Designing an antibody against a bacterial HPt domain

The target is a bacterial protein containing an HPt (histidine phosphotransfer) domain. The site is a mostly helical surface that mixes nonpolar and charged side chains.

Target sequence: MDFKHLANELGVGEDIFIELVDSWINSTGEDIVTLESVRDASDINKAVDYAHKIKGASFQLGFNEIAEVAKSVEIRARSGSIEGLAAALGELRTKRVEIMEFRKNFPTHA

Starting antibody Fv: VH: QVQLVQSGAEVKKPGASVKVSCRASGYNIADYATHWVRQAPGQGLEWMGWSLAKFGLFNYTQKFQGRVTLTTDTSINTAYMELSRLRPDDTAVYYCARGEGFFGPGPELHPWGQGTLVTVSS VL: QSVLTQPPSASGSPGQSVTISCTGTSNGIVKLDYVSWYQHHPGKAPKLMIYEVSYRQSGVPDRFSGSKSGNTASLTVSGLQAEDEADYYCNSLLNRKYWVFGGGTKLTVL

Predicted complex (target, then binder):
């Protein structure tokens, strides 16, 4: 994970990029909690919507592995299945923690 | 419920400027990118740029560098596109559209404003 | 000129199917996984029909479908109706920074 490279690809300064990362960490944490509330296929639209949201935010910041996990949830949910959602949420939690560790160790200007 | 409403048609002379407004309702405009797309008569859709007020970010194609200014007044939930040094070939319908925020859906543009016809004639 | 190439026109009779292509450059600079399709009737705003290749926007009839293969995304309109006569644009991201539209396809219902 190289936040300096990702900031450059997005065309923003590193200070702005780490603000975006902090916002992603908070928003994705909330979205994971929401996805944990999905119990069965009767909540399938919630699974679609929130997986789509995590995927889009992750893609924008260049977190491609995270975006792919969210994409797999979205695809299955659009076909009517929440099979594998709990495993995907576990993976998303783990990757979010990894991002938090990279963020914590990233030098700041202030 | 989510809606973008644009200012009315404008007629301008070459060399003037135009400022098109785009008012959002049903969401906070600061949280999402606002895109600007134009269509000249007989032509396709041409992406001009976007602004994201929450982070003070802007982007636009090099074609419009130095001529386009994208601003947002968050107190009235309104984005603006100003195009300066107008030429007759800037005659087009100008659309605003909501893009993704950095915490929203993918890169699709939805909804769109109704469009603003800008006519540049001598 | 555009990095997304569409045929300038397509046609079909009522009840038939038509497919409109959107081809990226071979260098992969445009990710077709994020292709959206817009319908544009004269005098109206463009309307999002399909996003991320194959997902229909809310309110879009299921006779509109999207797919991709290799370096080409496709919009298929089945069961053609008179109201489907419009311009159709594909759109995607260039380097996560720029939005690009194809040149547009005028669909005529005969």
């Amino acid at each position: 994970m190289d936040f300096k490279h990702l900031a450059n690809e997005l065309g923003v300064g590193e200070d702005i990029f780490i603000e975006l990362v902090d916002s992603w960490i908070n928003s994705t944490g909330e979205d994971i909690v929401t996805l944990e509330s999905v119990r069965d296929a009767s909540d399938i639209n919630k699974a679609v919507d929130y997986a789509h949201k995590i995927k889009g935010a992750s893609f924008q910041l260049g977190f491609n592995e995270i975006a792919e996990v969210a994409k797999s949830v979205e695809i299955r949910a659009r076909s009517g299945s929440i099979e594998g959602l709990a495993a995907a949420l576990g993976e998303l939690r783990t990757k979010r923690v990894e991002i938090m560790e990279f963020r914590k160790n990233f030098p700041t200007h202030a | 419920q989510v809606q973008l409403v644009q200012s009315g048609a404008e007629v301008k002379k070459p060399g003037a400027s135009v400022k098109v407004s785009c008012r959002a309702s049903g969401y906070n405009i600061a949280d999402y990118a606002t895109h600007w797309v134009r269509q000249a008569p007989g032509q396709g859709l041409e992406w001009m740029g976007w602004s994201l007020a929450k982070f003070g970010l802007f982007n636009y194609t090099q074609k419009f560098q130095g001529r386009v200014t994208l601003t947002t007044d968050t107190s009235i939930n309104t984005a603006y596109m100003e195009l300066s040094r107008l030429r007759p070939d800037d005659t087009a319908v100008y659309y605003c559209a909501r893009g993704e925020g950095f915490f929203g859906p993918g890169p699709e543009l939805h909804p769109w404003g109704q469009g603003t016809l800008v006519t540049v004639s001598s | 000129q555009s990095v997304l190439t569409q045929p300038p026109s397509a046609s079909g009779s009522p009840g038939q199917s038509v497919t409109i292509s959107c081809t990226g450059t071979s260098n992969g600079i445009v990710k077709l996984d994020y292709v959206s399709w817009y319908q544009h009737h004269p005098g109206k705003a463009p309307k999002l029909m399909i996003y991320e290749v194959s997902y229909r926007q809310s309110g879009v009839p299921d006779r509109f479908s999207g797919s991709k293969s290799g370096n080409t995304a496709s919009l298929t309109v089945s069961g053609l109706q008179a109201e489907d006569e419009a311009d159709y644009y594909c759109n995607s991201l260039l380097n996560r920074k720029y939005w690009v539209f194809g040149g547009g396809t005028k669909l005529t219902v005969l």

Residues are numbered sequentially along each chain, without an antibody numbering scheme. Antibody residues are marked heavy or light, and the partners they contact belong to the target. Every structure and effect described here is a computer prediction, and none is measured.

Problem, round 1. Light K31N replaces a CDR-L1 lysine that has no steady target contact. Is it predicted to benefit binding?

Solution. No, it is inconsequential, and the starting design remains the current lead. Light Asn31 only grazes Phe59, so the position seems peripheral.

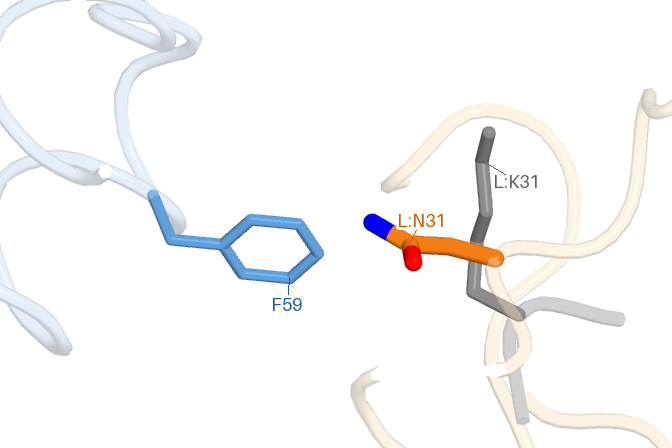
Light K31N beside target Phe59, with the old side chain gray, the new one orange and the target blue. Each close-up shows one of several predicted models, with close polar atoms joined by dashes; the text counts only contacts that most of the models share.

Problem, round 2. Heavy G104K, light Y55L and light N95D come together. Heavy Gly104 brushes Lys53, Gly56 and Ala57, light Tyr55 rests against Arg78, and light Asn95 grazes Glu9. Does predicted binding go up, go down or stay flat?

Solution. Down, and the mutations are dropped. The variant cannot be placed reliably on the target. A lysine near Lys53, an aspartate near Glu9 and the loss of the tyrosine ring are all plausible causes.

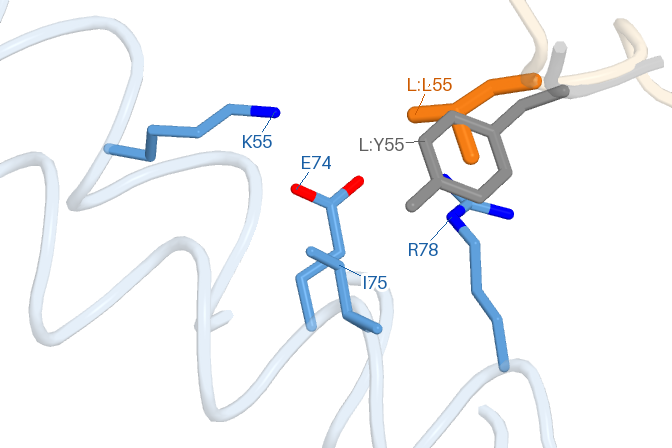
Light Y55L, overlaid on the earlier pose, with target Lys55, Glu74, Ile75 and Arg78.

Problem, round 3. The mutations are heavy G101F, light K31N and light L32P. Of the old residues, only heavy Gly101 reaches the target, brushing Gln60. Is the prediction better, worse or a tie?

Solution. Better, and this becomes the current lead. Heavy Phe101 and light Pro32 make no steady contact, and light Asn31 just grazes Phe59, so contacts do not explain the gain. Since K31N alone is neutral, the other mutations may help by reshaping their loops.

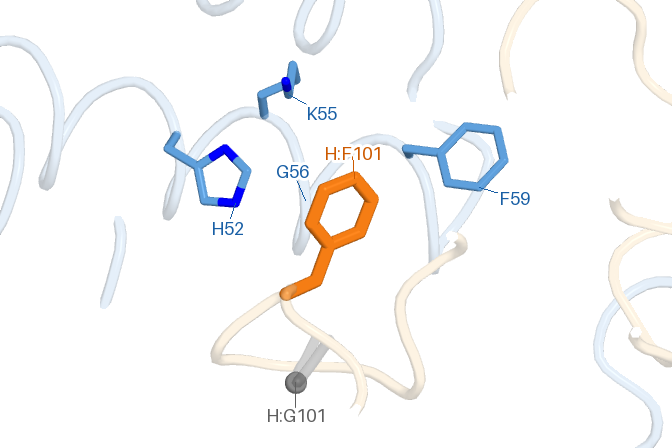
Heavy G101F, with the old binder overlaid on the new pose, near target His52, Lys55, Gly56 and Phe59.

Problem, round 4. Heavy F102M changes a CDR-H3 residue with no steady contact in the current lead. Would the variant be expected to outcompete that lead?

Solution. Plausibly not; they look evenly matched, and the mutation is set aside. Heavy Met102 settles against Leu20 and Leu61, a natural setting for a flexible nonpolar chain, yet this brings no clear advantage.

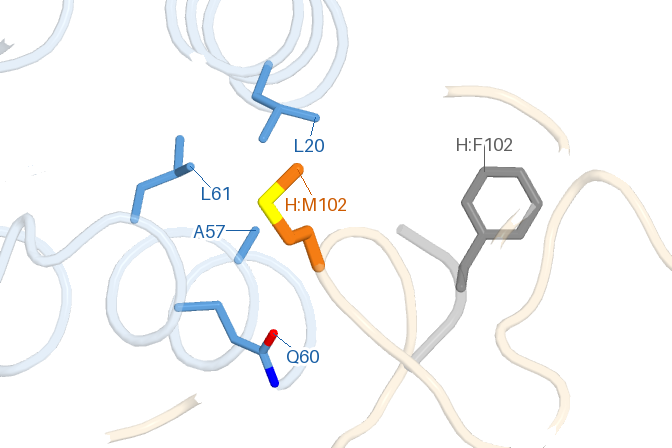
Heavy F102M, with the old binder overlaid on the new pose, among target Leu20, Ala57, Gln60 and Leu61.

Problem, round 5. Light N95G removes a CDR-L3 side chain that grazes Glu9. Can it be regarded as beneficial for predicted binding?

Solution. Yes, and it is kept. Light Gly95 has no steady contact, but light Arg96 and heavy Phe102 now reach Leu10, and light Glu52 meets His52. Glycine may let the loop seat its neighboring arginine better.

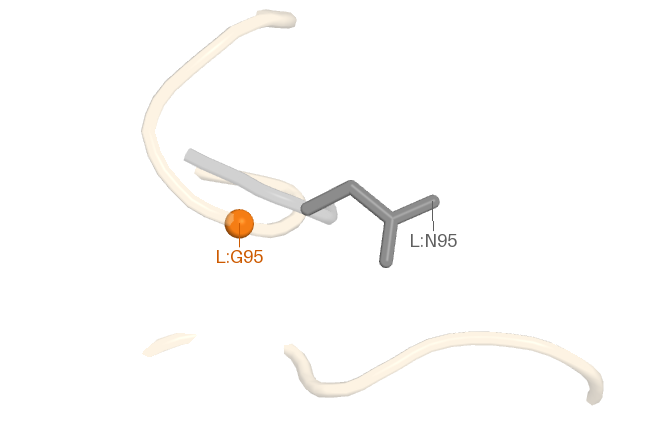
Light N95G, with no target residue close enough to be drawn.

Problem, round 6. Heavy F55W and L57F join light L93V. In CDR-H2, heavy Phe55 lies against Glu19 and Leu20, and heavy Leu57 against Val12 and Ile16. Light Leu93 contacts Phe59. Is modelled binding up, down or flat?

Solution. Flat, so the current lead stays. Heavy Trp55 extends to Ser23 and heavy Phe57 keeps the leucine's partners, while the shorter light Val93 loses Phe59. Several contacts elsewhere also lapse, so gains and losses may cancel.

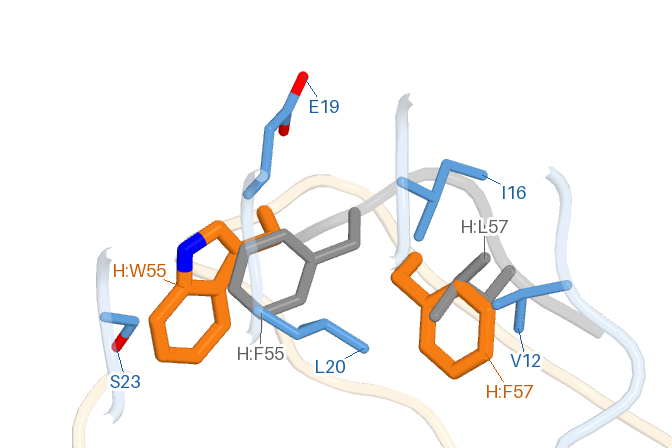
Heavy F55W and L57F with target Val12, Ile16, Glu19, Leu20 and Ser23.

Problem, round 7. Heavy F101S and F103W accompany light R96T. Heavy Phe101 now contacts Gln60, and heavy Phe103 covers Leu20 and Ser23. Light Arg96 forms a salt bridge with Glu9, hydrogen-bonds to the backbone of Leu6 and Gln60, and lies along Leu10, Phe59 and Gly62. Which tag fits the prediction: better, worse or tie?

Solution. Worse, by a wide margin, and nothing is kept. Heavy Trp103 finds Leu10, Leu20 and Gln60, but heavy Ser101 and light Thr96 have no steady contact. Threonine lacks arginine's reach and charge, making R96T the likeliest cause, though it is not tested alone.

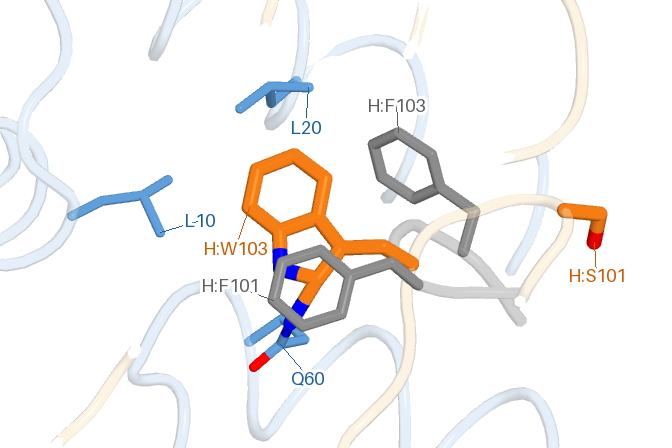
Heavy F103W and F101S, with the old binder overlaid on the new pose, near target Leu10, Leu20 and Gln60.

Problem, round 8. Light K97R replaces a CDR-L3 lysine that skims Glu9, Leu10 and Gly11. Would the variant be expected to outcompete the current lead?

Solution. Yes, plausibly it would, and it takes over. Light Arg97 rests against Leu10 and Gly11. With charge unchanged, the gain probably comes from the broad, flat guanidinium group fitting this surface better.

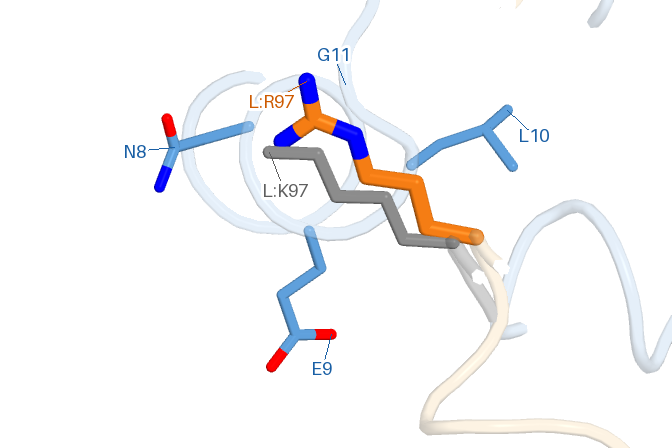
Light K97R beside target Asn8, Glu9, Leu10 and Gly11.

Problem, round 9. Heavy P105F replaces a CDR-H3 proline with no steady contact in the current lead. Is it predicted to benefit engagement of the target?

Solution. No, it is detrimental and is discarded. Heavy Phe105 contacts Leu10 and Gln60, with a backbone hydrogen bond to the latter. However, light Asp33 loses its salt bridge to Lys71 and light Arg96 leaves Gly62, suggesting that the bulky ring disturbs the wider interface.

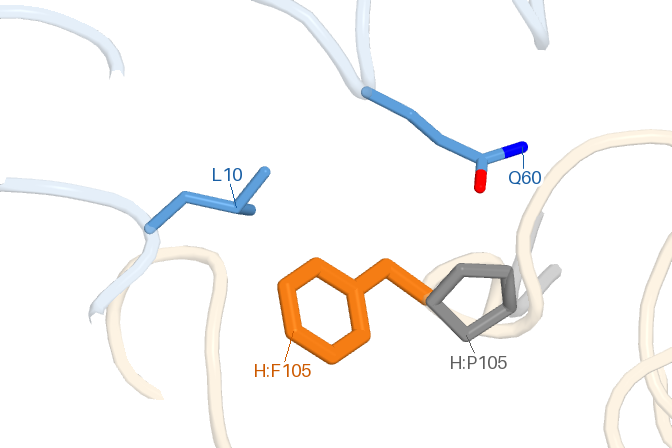
Heavy P105F with target Leu10 and Gln60.

Problem, round 10. Heavy L57R changes the leucine lying against Val12, Ile16 and Leu20. Up, down or flat for predicted binding?

Solution. Down, so leucine stays. Heavy Arg57 retains only Ile16. A charged side chain is probably a poor cover for this nonpolar patch.

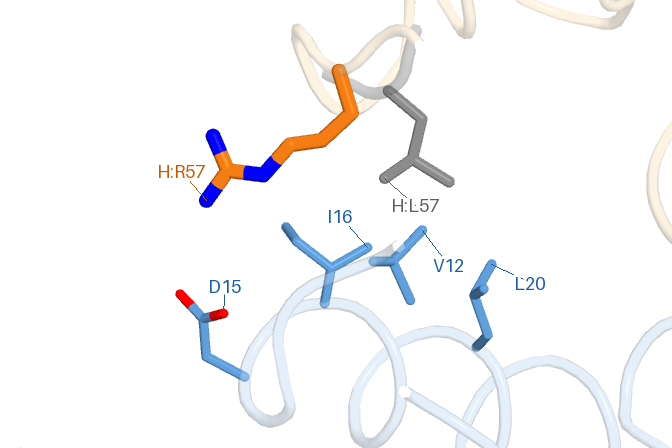
Heavy L57R with target Val12, Asp15, Ile16 and Leu20.

Problem, round 11. Heavy F101H and F102G come with light N31W and Y55D. In the current lead, heavy Phe101 grazes Gln60, heavy Phe102 has no steady partner, light Asn31 grazes Phe59, and light Tyr55 rests on Arg78. Better, worse or a tie in the prediction?

Solution. Much worse, and all are dropped. Heavy His101 meets Lys53, light Trp31 meets Phe59, and light Asp55 forms a salt bridge with Arg78, while heavy Gly102 makes no steady contact. Contacts with Glu19, Ser23 and Leu6 disappear elsewhere. The new pairings may not repay the loss of the original aromatic rings.

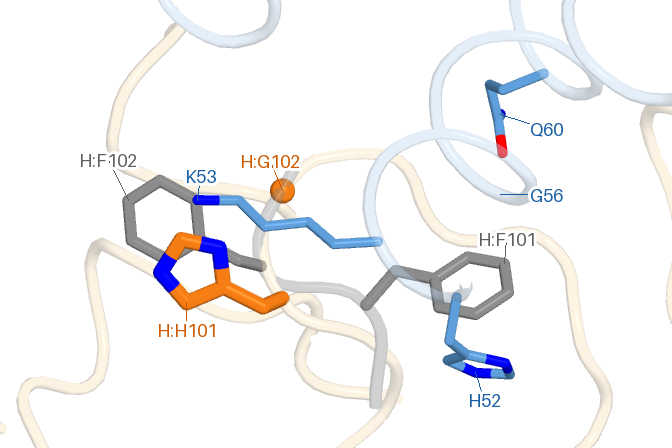
Heavy F102G and F101H near target His52, Lys53, Gly56 and Gln60.

Problem, round 12. Heavy F102M, F103E and P107F all lie in CDR-H3. Heavy Phe102 has no steady contact, heavy Phe103 covers Leu20 and Ser23, and heavy Pro107 brushes Gln60. Would this variant be expected to outcompete the current lead?

Solution. Yes, plausibly, and all are carried forward. Heavy Met102 nestles among Leu20, Ser23, Trp24, Ala57 and Leu61, and its backbone hydrogen-bonds to Gln60. Heavy Phe107 covers Gly56, Phe59 and Gln60, while heavy Glu103 only skims Ser23 and Lys53. Heavy Phe101 also gains Leu20. F102M alone ties in round 4, so the benefit may come from the loop repacking as a whole.

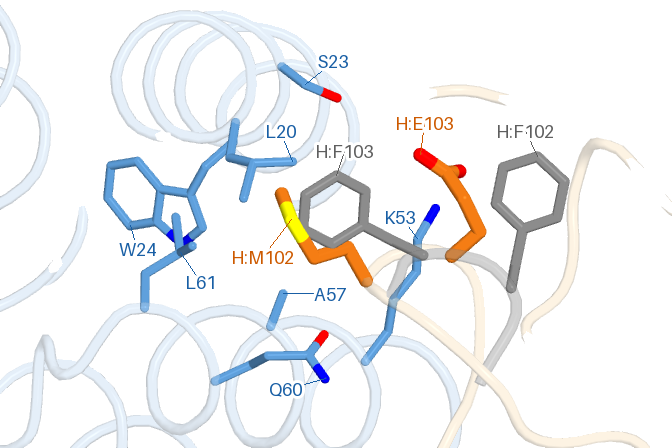
Heavy F102M and F103E, with the old binder overlaid on the new pose, among target Leu20, Ser23, Trp24, Lys53, Ala57, Gln60 and Leu61.

Problem, round 13. Heavy D31N and P105G join light I29G and V35L. Only heavy Pro105 has a steady contact, a backbone hydrogen bond to His52 in this lead. Is the set predicted to be beneficial?

Solution. Yes, and it becomes the current lead. Heavy Gly105 skims His52, Lys53 and Gly56, and the other new residues make no steady contact. The heavy Gly104 backbone now bonds to His52, and the light Arg96 backbone to Gln60, which loses its bond to heavy Met102. A more pliable CDR-H3 may help, but no single mutation can be credited.

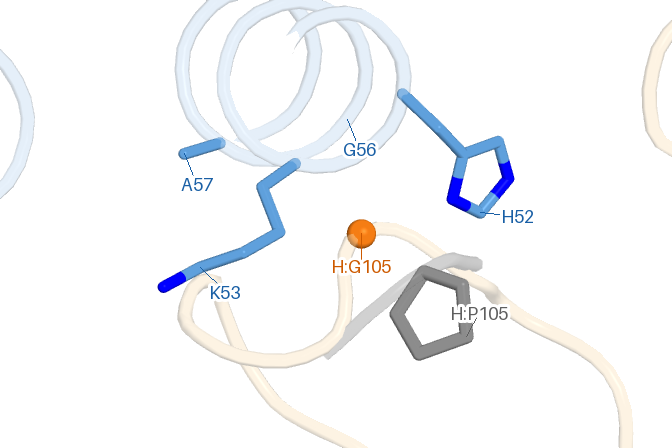
Heavy P105G near target His52, Lys53, Gly56 and Ala57.

Problem, round 14. Heavy F101N, G104E and F107D accompany light Y55D. Heavy Phe101 contacts Leu20 and Gln60, heavy Gly104 bonds to His52, and heavy Phe107 covers Gly56, Phe59 and Gln60. Light Tyr55 lies against Arg78 and hydrogen-bonds to it. Does predicted binding go up, down or nowhere?

Solution. Sharply down, and the variant is rejected. No trustworthy pose emerges. Exchanging aromatic rings for small polar groups likely strips away packing, and a side chain at heavy 104 may crowd the target.

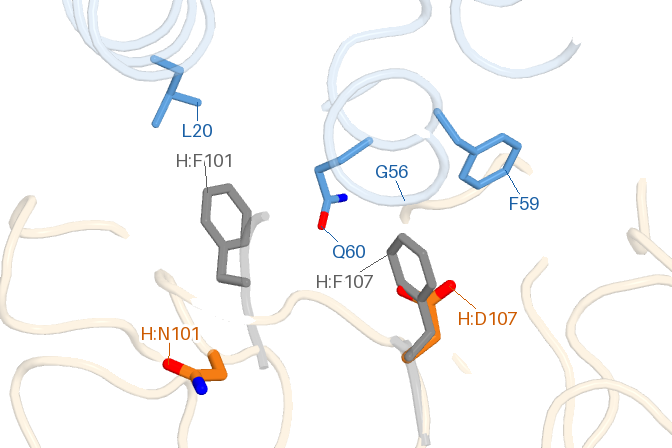
Heavy F107D and F101N, overlaid on the earlier pose, with target Leu20, Gly56, Phe59 and Gln60.

Problem, round 15. Heavy F101Q and M102F come with light N31K. Heavy Phe101 contacts Leu20 and Gln60, heavy Met102 touches those plus Trp24, Ala57 and Leu61, and light Asn31 grazes Phe59. Tag the prediction as better, worse or tie.

Solution. Tie, leaving the current lead in place. Heavy Gln101 only brushes Gln60, and heavy Phe102 trades Trp24 and Ala57 for Leu10. Light Lys31 rests on Phe59, heavy Glu103 gains a hydrogen bond to Ser23, and heavy Gly104 loses its bond to His52. These shifts appear to balance.

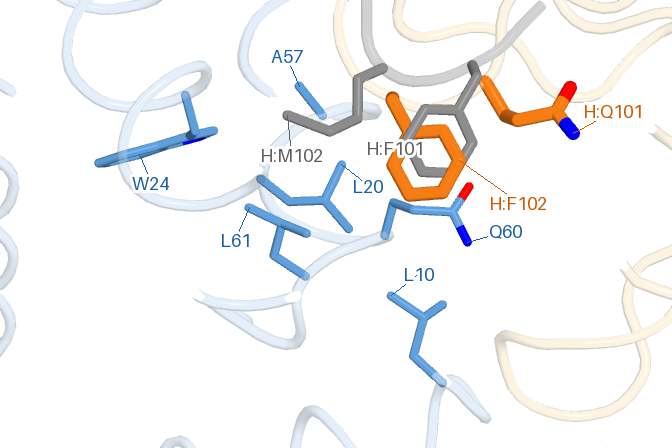
Heavy M102F and F101Q among target Leu10, Leu20, Trp24, Ala57, Gln60 and Leu61.

Problem, round 16. Heavy L57I changes the residue covering Val12, Ile16 and Leu20. Would it be expected to outcompete the current lead?

Solution. Plausibly not; they look evenly matched, and leucine stays. Heavy Ile57 keeps the same partners, suggesting that nonpolar character matters more here than exact shape.

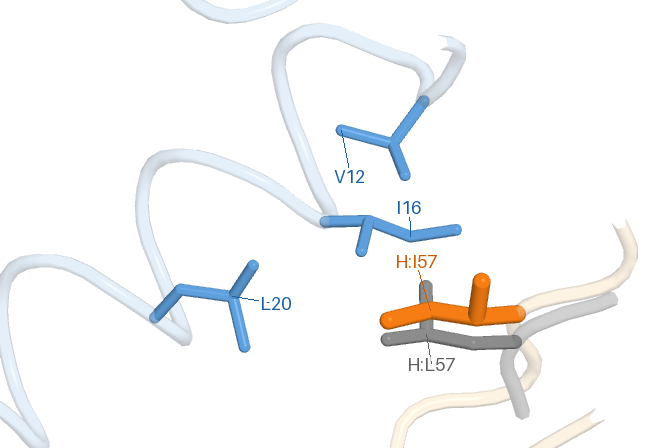
Heavy L57I with target Val12, Ile16 and Leu20.

The best design is the round 13 lead, which is predicted to bind far better than the start and has a confidently modelled interface. It carries heavy D31N, G101F, F102M, F103E, P105G and P107F, and light I29G, K31N, L32P, V35L, N95G and K97R.

Final sequence: VH: QVQLVQSGAEVKKPGASVKVSCRASGYNIANYATHWVRQAPGQGLEWMGWSLAKFGLFNYTQKFQGRVTLTTDTSINTAYMELSRLRPDDTAVYYCARGEFMEGGGFELHPWGQGTLVTVSS VL: QSVLTQPPSASGSPGQSVTISCTGTSNGGVNPDYLSWYQHHPGKAPKLMIYEVSYRQSGVPDRFSGSKSGNTASLTVSGLQAEDEADYYCNSLLGRRYWVFGGGTKLTVL

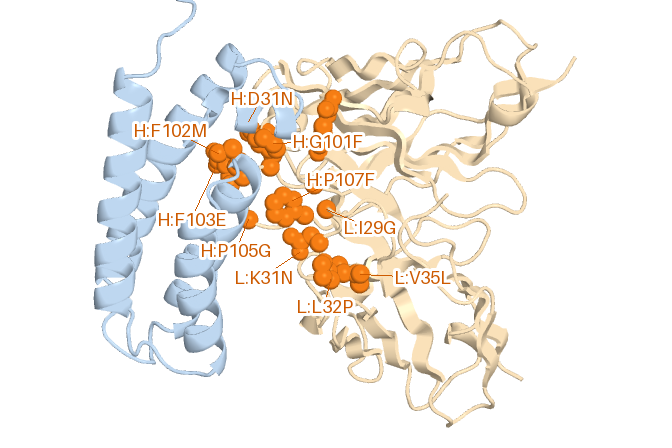
The final complex, with the target pale blue, the binder pale orange and side chains that differ from the start as orange spheres.

The predictions favor nonpolar cover from the heavy chain: an aromatic ring at 55 over Leu20, leucine or isoleucine at 57 over Val12 and Ile16, methionine or phenylalanine at 102 against Leu20 and Leu61, and phenylalanine at 107 over Phe59 and Gln60. Heavy Phe101 adds packing but seems replaceable in some combinations.

On the light chain, they favor arginines at 96 and 97 around Glu9 and Leu10, with glycine at 95. The best design also retains light Tyr34 and Leu93 against Phe59, light Tyr55 against Arg78, and salt bridges from light Asp33 to Lys71 and light Glu52 to Lys55.

The predictions argue against arginine at heavy 57 and a bulky ring at heavy 105. Charged side chains at heavy 104 and replacements of light Tyr55 or Arg96 also look unwise, although these are seen only alongside other mutations.